# Mutations in a minibinder against a Bacteroidota SET domain-containing protein

The target was a SET domain-containing protein from Bacteroidota.

Target sequence: MALLDKQLRVKTSTIPGAGKGLFTQKPIAKGTRIVEYKGKASTWKDVNHDEGNNGYIYYVSRNFVLDAQHDKTALARYANDARGIGRVKGITNNCTYVTEGNRVFIEAARDIPAGGEILVSYGPEYWQVIKHNMKVDADAEKERLKKAKRAKAGKTTPTKTKAKKKTTSRTTRRSTSLANA

Starting binder sequence: MRKSPIEEMFDLFLSRGYISPQAVEVYLRAKRIAADQVAGLDPDSEEDRREAMRRYRAAMDEAAEEYDAER

Predicted structure:
Amino acid sequence: MALLDKQLRVKTSTIPGAGKGLFTQKPIAKGTRIVEYKGKASTWKDVNHDEGNNGYIYYVSRNFVLDAQHDKTALARYANDARGIGRVKGITNNCTYVTEGNRVFIEAARDIPAGGEILVSYGPEYWQVIKHNMKVDADAEKERLKKAKRAKAGKTTPTKTKAKKKTTSRTTRRSTSLANA
Amino acid sequence: MRKSPIEEMFDLFLSRGYISPQAVEVYLRAKRIAADQVAGLDPDSEEDRREAMRRYRAAMDEAAEEYDAER
Repeated sequence: MALLDKQLRVKTSTIPGAGKGLFTQKPIAKGTRIVEYKGKASTWKDVNHDEGNNGYIYYVSRNFVLDAQHDKTALARYANDARGIGRVKGITNNCTYVTEGNRVFIEAARDIPAGGEILVSYGPEYWQVIKHNMKVDADAEKERLKKAKRAKAGKTTPTKTKAKKKTTSRTTRRSTSLANA
Repeated sequence: MRKSPIEEMFDLFLSRGYISPQAVEVYLRAKRIAADQVAGLDPDSEEDRREAMRRYRAAMDEAAEEYDAER
């Protein structure tokens, strides 16, 4: 379904660390239905959870979920949340998810100017999980660097982490980050 | 860190987020269900690690069923 799809563009998000975002070329009035969240239809049991790494599952019911993990042509998967890790003063969410039966849409909760980014809340629980994932990845990277430095030098190494990109936040990190228990 | 090794493995499996609040709610409910069910398993046992995975999968399904019934 092509609601406002023709005026939407994917480009670098205004939210730091969020990667790509979804933008409108023309103004959108409050209340407008913008785009459908498209994905592979599945069930909660059958969907590829990817060991918890699939951040593109939209849950409608136990018997119906949408999985956009591998469909980069699905525009709604690019809509970011302004209240995530990389918050910017003055940038706030302007859309909501709306579910009708098994169909999911993004709708404008306020007027959006031409060139504006489509921003929708994922909820605080989502960011709680993302924050936890970041810590797990950071701890694993710290340990890997410690072992690598010790192997290279042949001596006791300082306990210093290579501050890097927060490889744990990220659109790209929705790919794998396995840490062994 | 007050978590057992089995709970830590479970957290790593469930550490990834979902886009929608409903998916995250089901996920968090599953974590609560599974925590009690895996507490007695031996993290050094391969058999018990496989059992923990089976119980986690069952908890994910049970959580979805409960969540749907409540709303």

All structures and binding effects described here were computed, not measured.

## L14E and L28F

The first mutant combined L to E at position 14 with L to F at position 28; the predicted verdict was detrimental. In the starting design, which remained the template, loop residue L14 grazed target V129 and L28 in helix 2 rested against target E125. The mutant could not be placed reliably, leaving unclear whether the added charge or the added bulk was responsible.

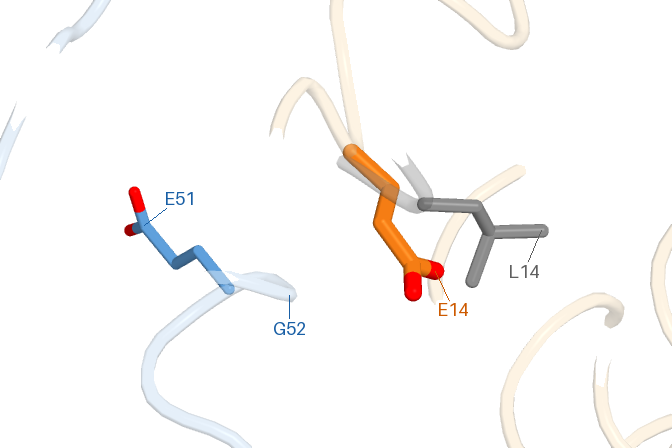
Binder L14E overlaid on the template pose, with the old side chain gray, the new one orange and target E51 and G52 blue. The close-ups each come from a single predicted structure, whose polar contacts are dashed; only those that persist from model to model count as bonds in the text.

## E25Y and D68T

With E to Y at position 25 and D to T at position 68, the binder was predicted to fall far short of the template. Binder E25 had sat near the like-charged target E125. D68, in helix 3, had hydrogen-bonded to target Y59 and the R62 backbone while packing against S61 and R62. No dependable pose emerged, but disturbing these bonds may have outweighed any relief of repulsion.

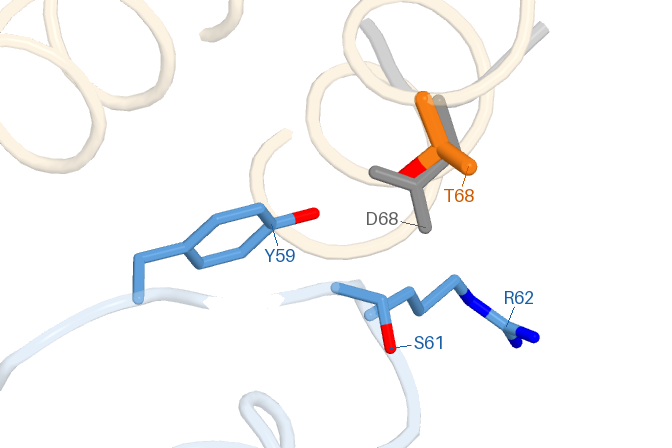
Binder D68T overlaid on the template pose beside target Y59, S61 and R62.

## M9A and V26F

For M to A at position 9 with V to F at position 26, the finding was that predicted binding deteriorated sharply. Binder M9 had made no lasting contact, whereas V26 in helix 2 lay against target W44 and Y59. A phenyl ring may have been too large there, although the mutant's placement was uncertain.

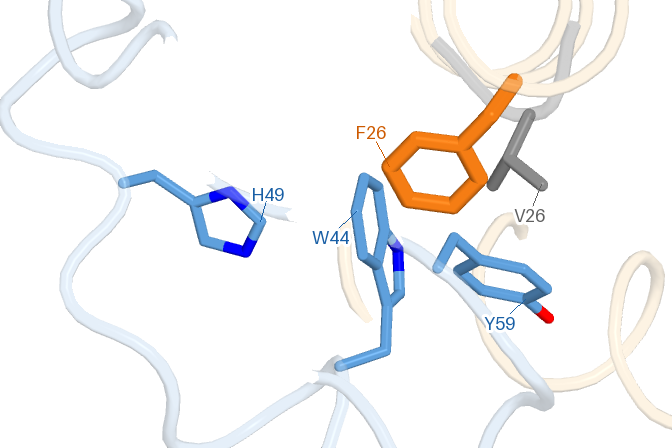
Binder V26F overlaid on the template pose beside target W44, H49 and Y59.

## F13N and D61R

In the mutant carrying F to N at position 13 and D to R at position 61, modelled binding was weaker than in the template. Binder F13 had brushed target E51, and D61 had formed a salt bridge with target R62. The complex was unresolved, but replacing that ion pair with neighbouring positive charges was a plausible cost.

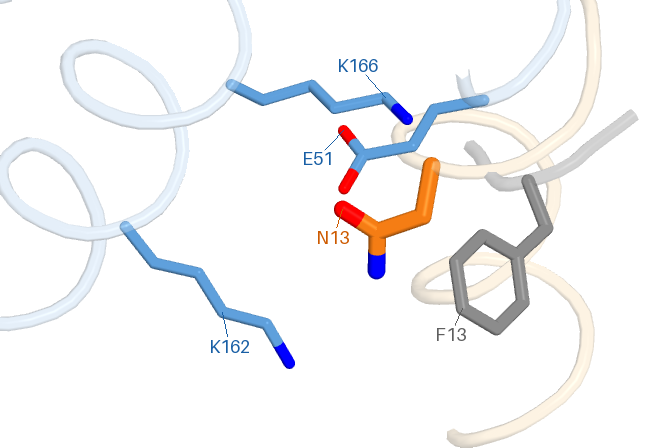
Binder F13N with target E51, K162 and K166.

## E8L and S20V

Pairing E to L at position 8 with S to V at position 20 was predicted to be inconsequential, and neither mutation was kept. Position 8 made no persistent contact in either form. Binder S20 had touched target Y58 and hydrogen-bonded to the Y59 backbone. In a shifted pose, V20 instead met target Y37, Y56, I57 and Y58 and bonded backbone to backbone with G55. Broader packing may have offset the lost hydroxyl.

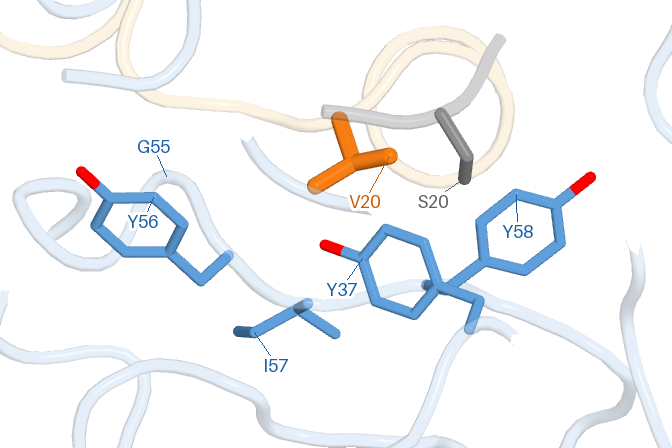
Binder S20V with target Y37 and G55 to Y58, the template overlaid on the new pose.

## S15V and I19N

With S to V at position 15 and I to N at position 19, the binder was expected to underperform the template severely. The backbone of binder S15 had bonded to target N133, while I19, in the same loop, nestled against target Y37, G55 and Y122. A polar amide probably suited that aromatic patch poorly, though no trustworthy pose was available to confirm this.

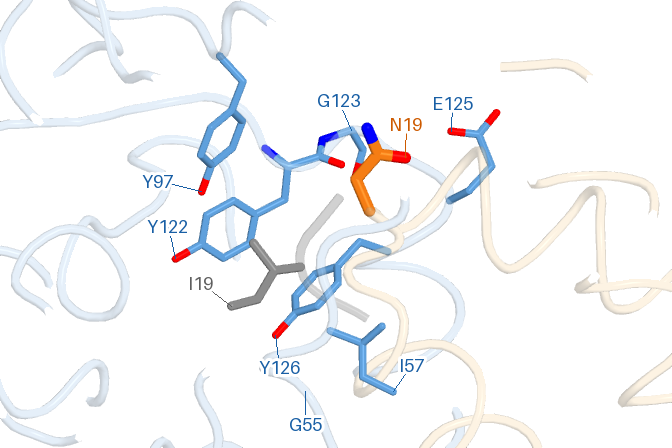
Binder I19N overlaid on the template pose near target G55, I57, Y97, Y122 and Y126.

## A23M and Y27M

After A to M at position 23 and Y to M at position 27, computed binding deteriorated. Within binder helix 2, A23 had sat against target W44, and Y27 had no regular partner on the target. Methionine may have crowded a space suited to alanine, but the new arrangement remained uncertain.

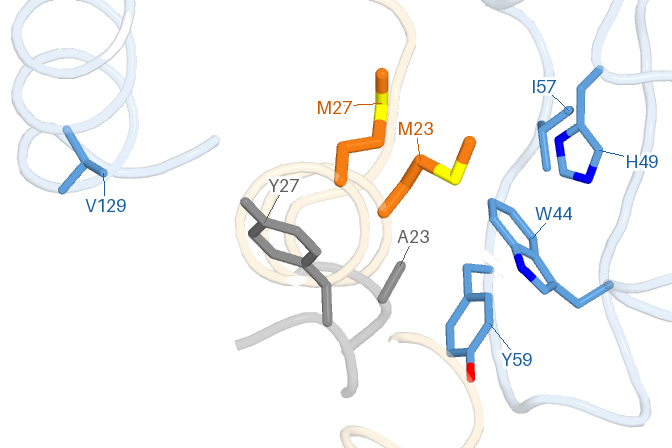
Binder A23M and Y27M with target W44, H49, I57, Y59 and V129.

## D61L and D68N

In the mutant with D to L at position 61 and D to N at position 68, predicted binding was far weaker than in the template. Both binder aspartates had engaged target R62, and D68 also bonded to target Y59. No reliable complex was obtained; removing both negative charges beside an arginine may have loosened helix 3 from the target.

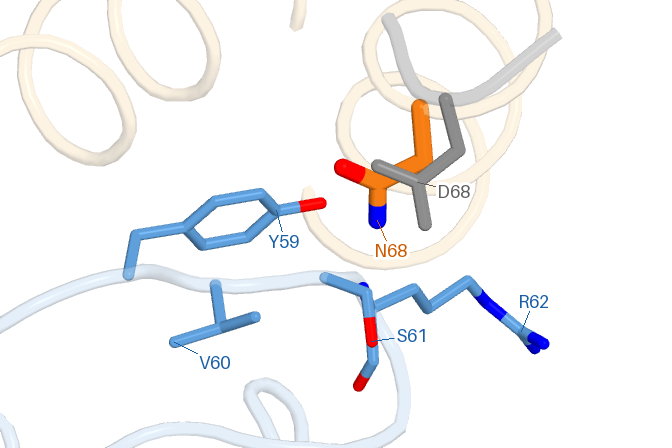
Binder D68N overlaid on the template pose beside target Y59, V60, S61 and R62.

## L14F and D68A

The computed verdict on L to F at position 14 with D to A at position 68 was strongly detrimental. Binder L14 had only skimmed the target, whereas D68 made hydrogen bonds that a methyl side chain cannot. Position 68 was therefore the likelier cause, although the mutant's contacts could not be assigned.

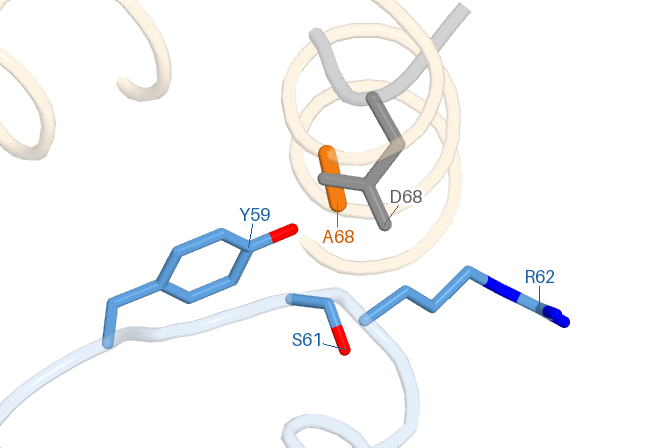
Binder D68A overlaid on the template pose beside target Y59, S61 and R62.

## S15Q and D61A

With S to Q at position 15 and D to A at position 61, the modelled binder underperformed the template. It adopted no convincing pose. Alanine could not preserve the salt bridge to target R62, and the longer glutamine might have displaced the binder loop from target N133.

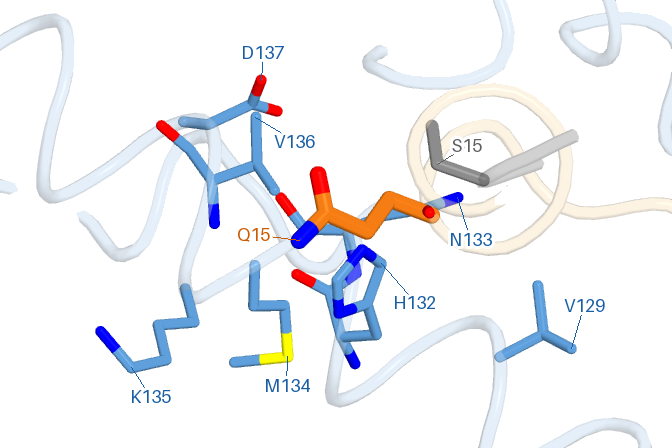
Binder S15Q overlaid on the template pose near target H132, N133, V136 and D137.

## M9W and V26I

For M to W at position 9 with V to I at position 26, the conclusion was that predicted binding improved, and this mutant became the template. Unlike M9, binder W9 in helix 1 packed against target K166. I26 retained the contacts of valine with target W44 and Y59, perhaps filling the space more closely with its extra carbon. The pose also shifted, bringing binder L14 onto target E51 and binder L28 onto target V129. Neither mutation could be credited alone.

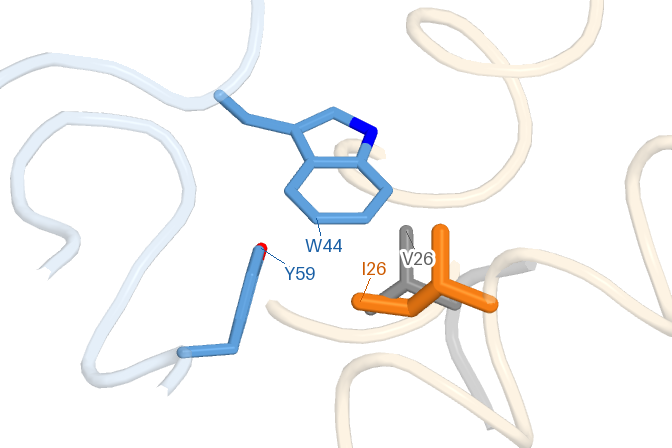
Binder V26I with target W44 and Y59.

## S20N and D61E

In the mutant bearing S to N at position 20 and D to E at position 61, computed binding was weaker than in the new template. Binder N20 preserved the contacts of serine with target Y58 and Y59. The longer E61, however, gave up target R62 for K45, and binder I19 lost target Y122. These losses offered the likelier explanation.

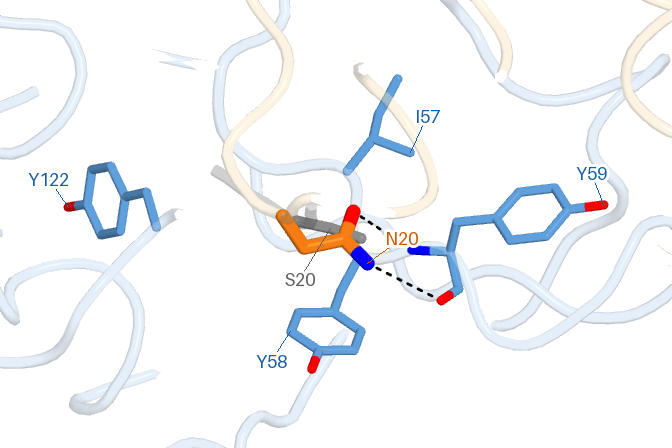
Binder S20N with target I57, Y58, Y59 and Y122.

## S20N and D68L

Combining S to N at position 20 with D to L at position 68 was predicted to be highly detrimental. The mutant lacked a well-defined pose. Since asparagine had previously maintained the contacts at position 20, suspicion fell on leucine, whose side chain could not hydrogen-bond to target Y59 or R62.

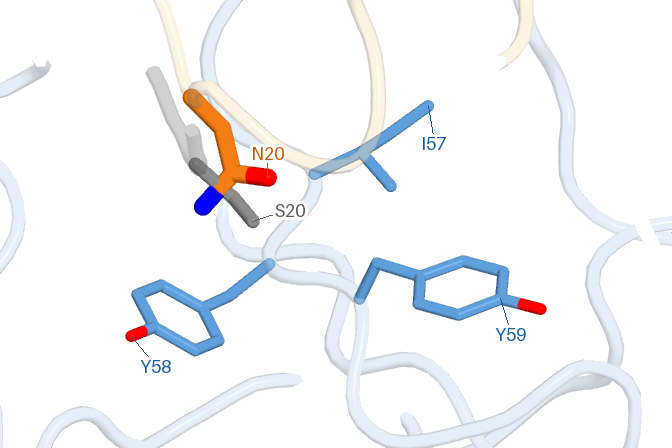
Binder S20N overlaid on the template pose beside target I57, Y58 and Y59.

## E25A and Q37R

With E to A at position 25 and Q to R at position 37, the binder was expected roughly to match the template, which was retained. Neither helix 2 position engaged the target consistently before or after mutation. Binder I19 gained a contact with target I57, without evident benefit.

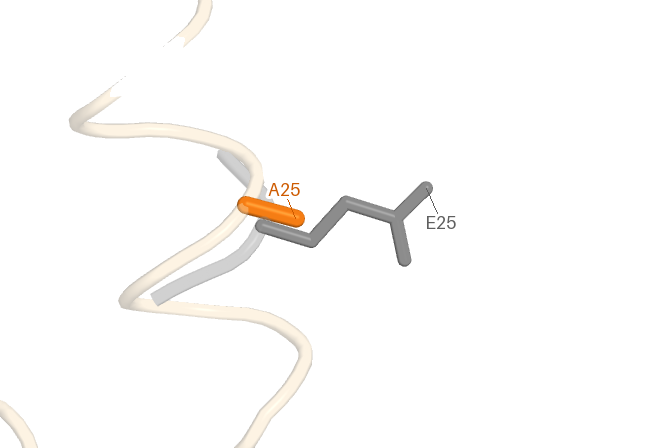
Binder E25A, with no target residue near enough to be drawn.

## F13L and S20Y

Following F to L at position 13 and S to Y at position 20, modelled binding deteriorated greatly. Binder F13 had rested on target E51, and S20 lay close against target Y58 and Y59. Tyrosine may have been too bulky beside that strand, but without a credible pose a cost at position 13 also remained possible.

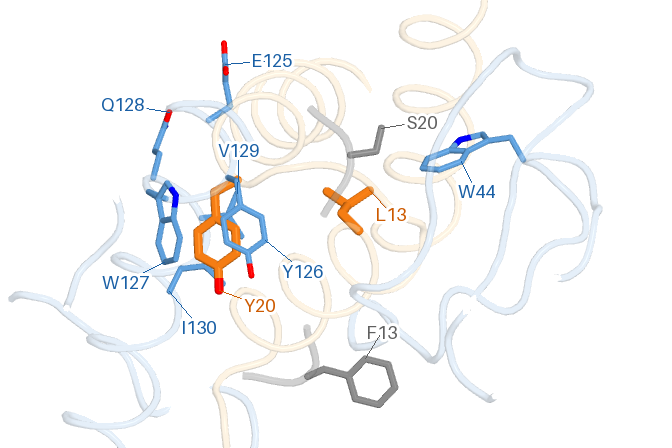
Binder S20Y and F13L overlaid on the template pose, with target W44 and E125 to I130.

## M60F and D68E

In the mutant with M to F at position 60 and D to E at position 68, predicted association was much weaker than in the template. Binder M60 had lain against target W44 and H49, where a rigid ring might fit less readily. Glutamate kept the charge of D68 but may have overshot its hydrogen-bonding partners. The geometry was too uncertain to test either idea.

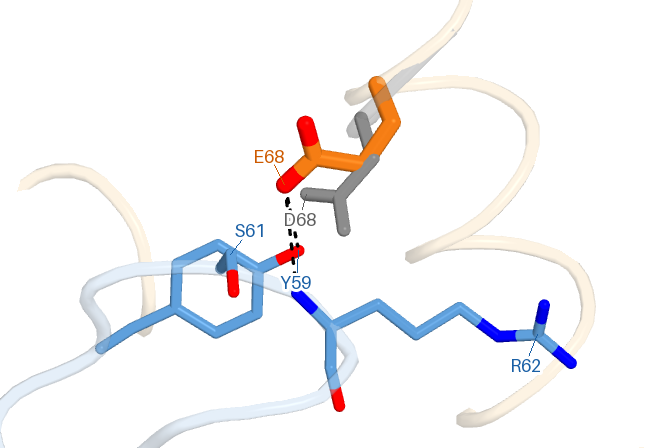
Binder D68E with target Y59, S61 and R62.

## K3L and R16S

The predicted verdict on K to L at position 3 with R to S at position 16 was detrimental. In the template, K3 hydrogen-bonded to target H132 and R16 formed a salt bridge with target D137. The pose shifted and neither replacement held a stable contact, but which change mattered was unclear.

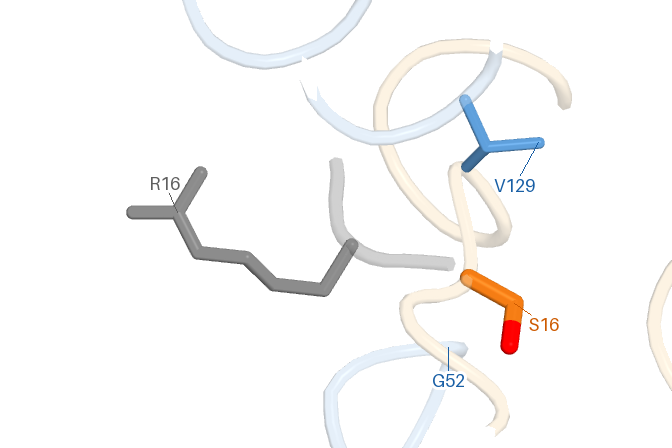
Binder R16S with target G52 and V129, the template overlaid on the new pose.

## R16G and S20N

With R to G at position 16 and S to N at position 20, the binder was predicted to outbind the template by a wide margin, and both mutations were kept. G16 gave up the salt bridge and only grazed target G52, V129 and N133. N20 kept the hydrogen bond to the target Y59 backbone and packed against both Y58 and Y59.

Elsewhere, the backbones of binder L12 and L14 gained hydrogen bonds to target R170, and that of S15 to target E51, while binder Q22 and L28 lost packing contacts. Glycine's flexibility may have let the loop settle differently, although its effect was never isolated.

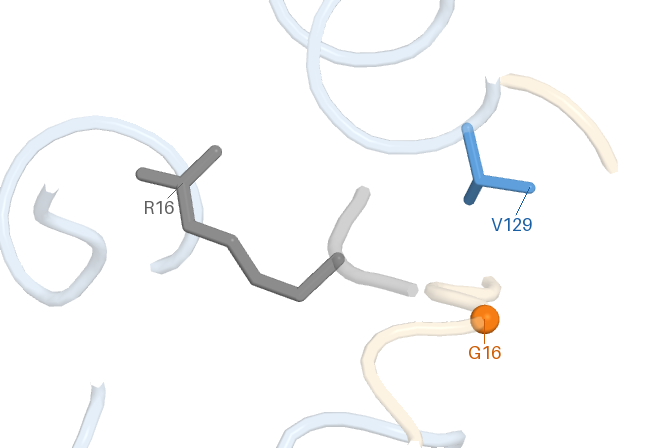
Binder R16G with target V129, the template overlaid on the new pose.

## The final design and the target's preferences

This last mutant was the best overall, with far better predicted binding than the starting design. It carried W9, G16, N20 and I26.

Final binder sequence: MRKSPIEEWFDLFLSGGYINPQAVEIYLRAKRIAADQVAGLDPDSEEDRREAMRRYRAAMDEAAEEYDAER

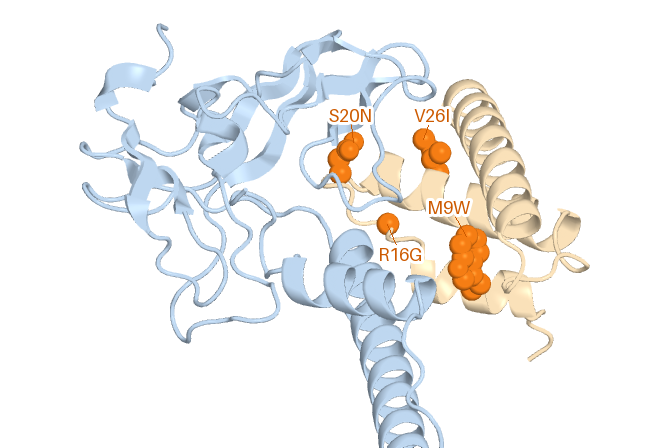
The final complex, with the target pale blue, the binder pale orange and the side chains differing from the start as orange spheres.

The predictions favored hydrophobic coverage of the target's aromatic residues. Binder Y18, A23, I26, M60 and A64 gathered around target W44, several also reaching Y59, while binder I19 met target Y37, Y58 and Y122. Helix 3 was best served by aspartates, with D61 pairing with target R62 and D68 bonding to target Y59 and the R62 backbone. Every mutant altering either fared worse, and far worse for position 68, although each carried a second mutation.

In the binder loop, the predictions favored G16 together with N20, alongside an S15 that bonded to target E51, N133 and R174. W9 was favored together with I26, while positions 8, 25 and 37 appeared tolerant. With the caution that paired mutations require, the changes to avoid were replacing either aspartate, making position 19 polar, enlarging position 23, and placing aromatic rings at positions 20, 26 or 60.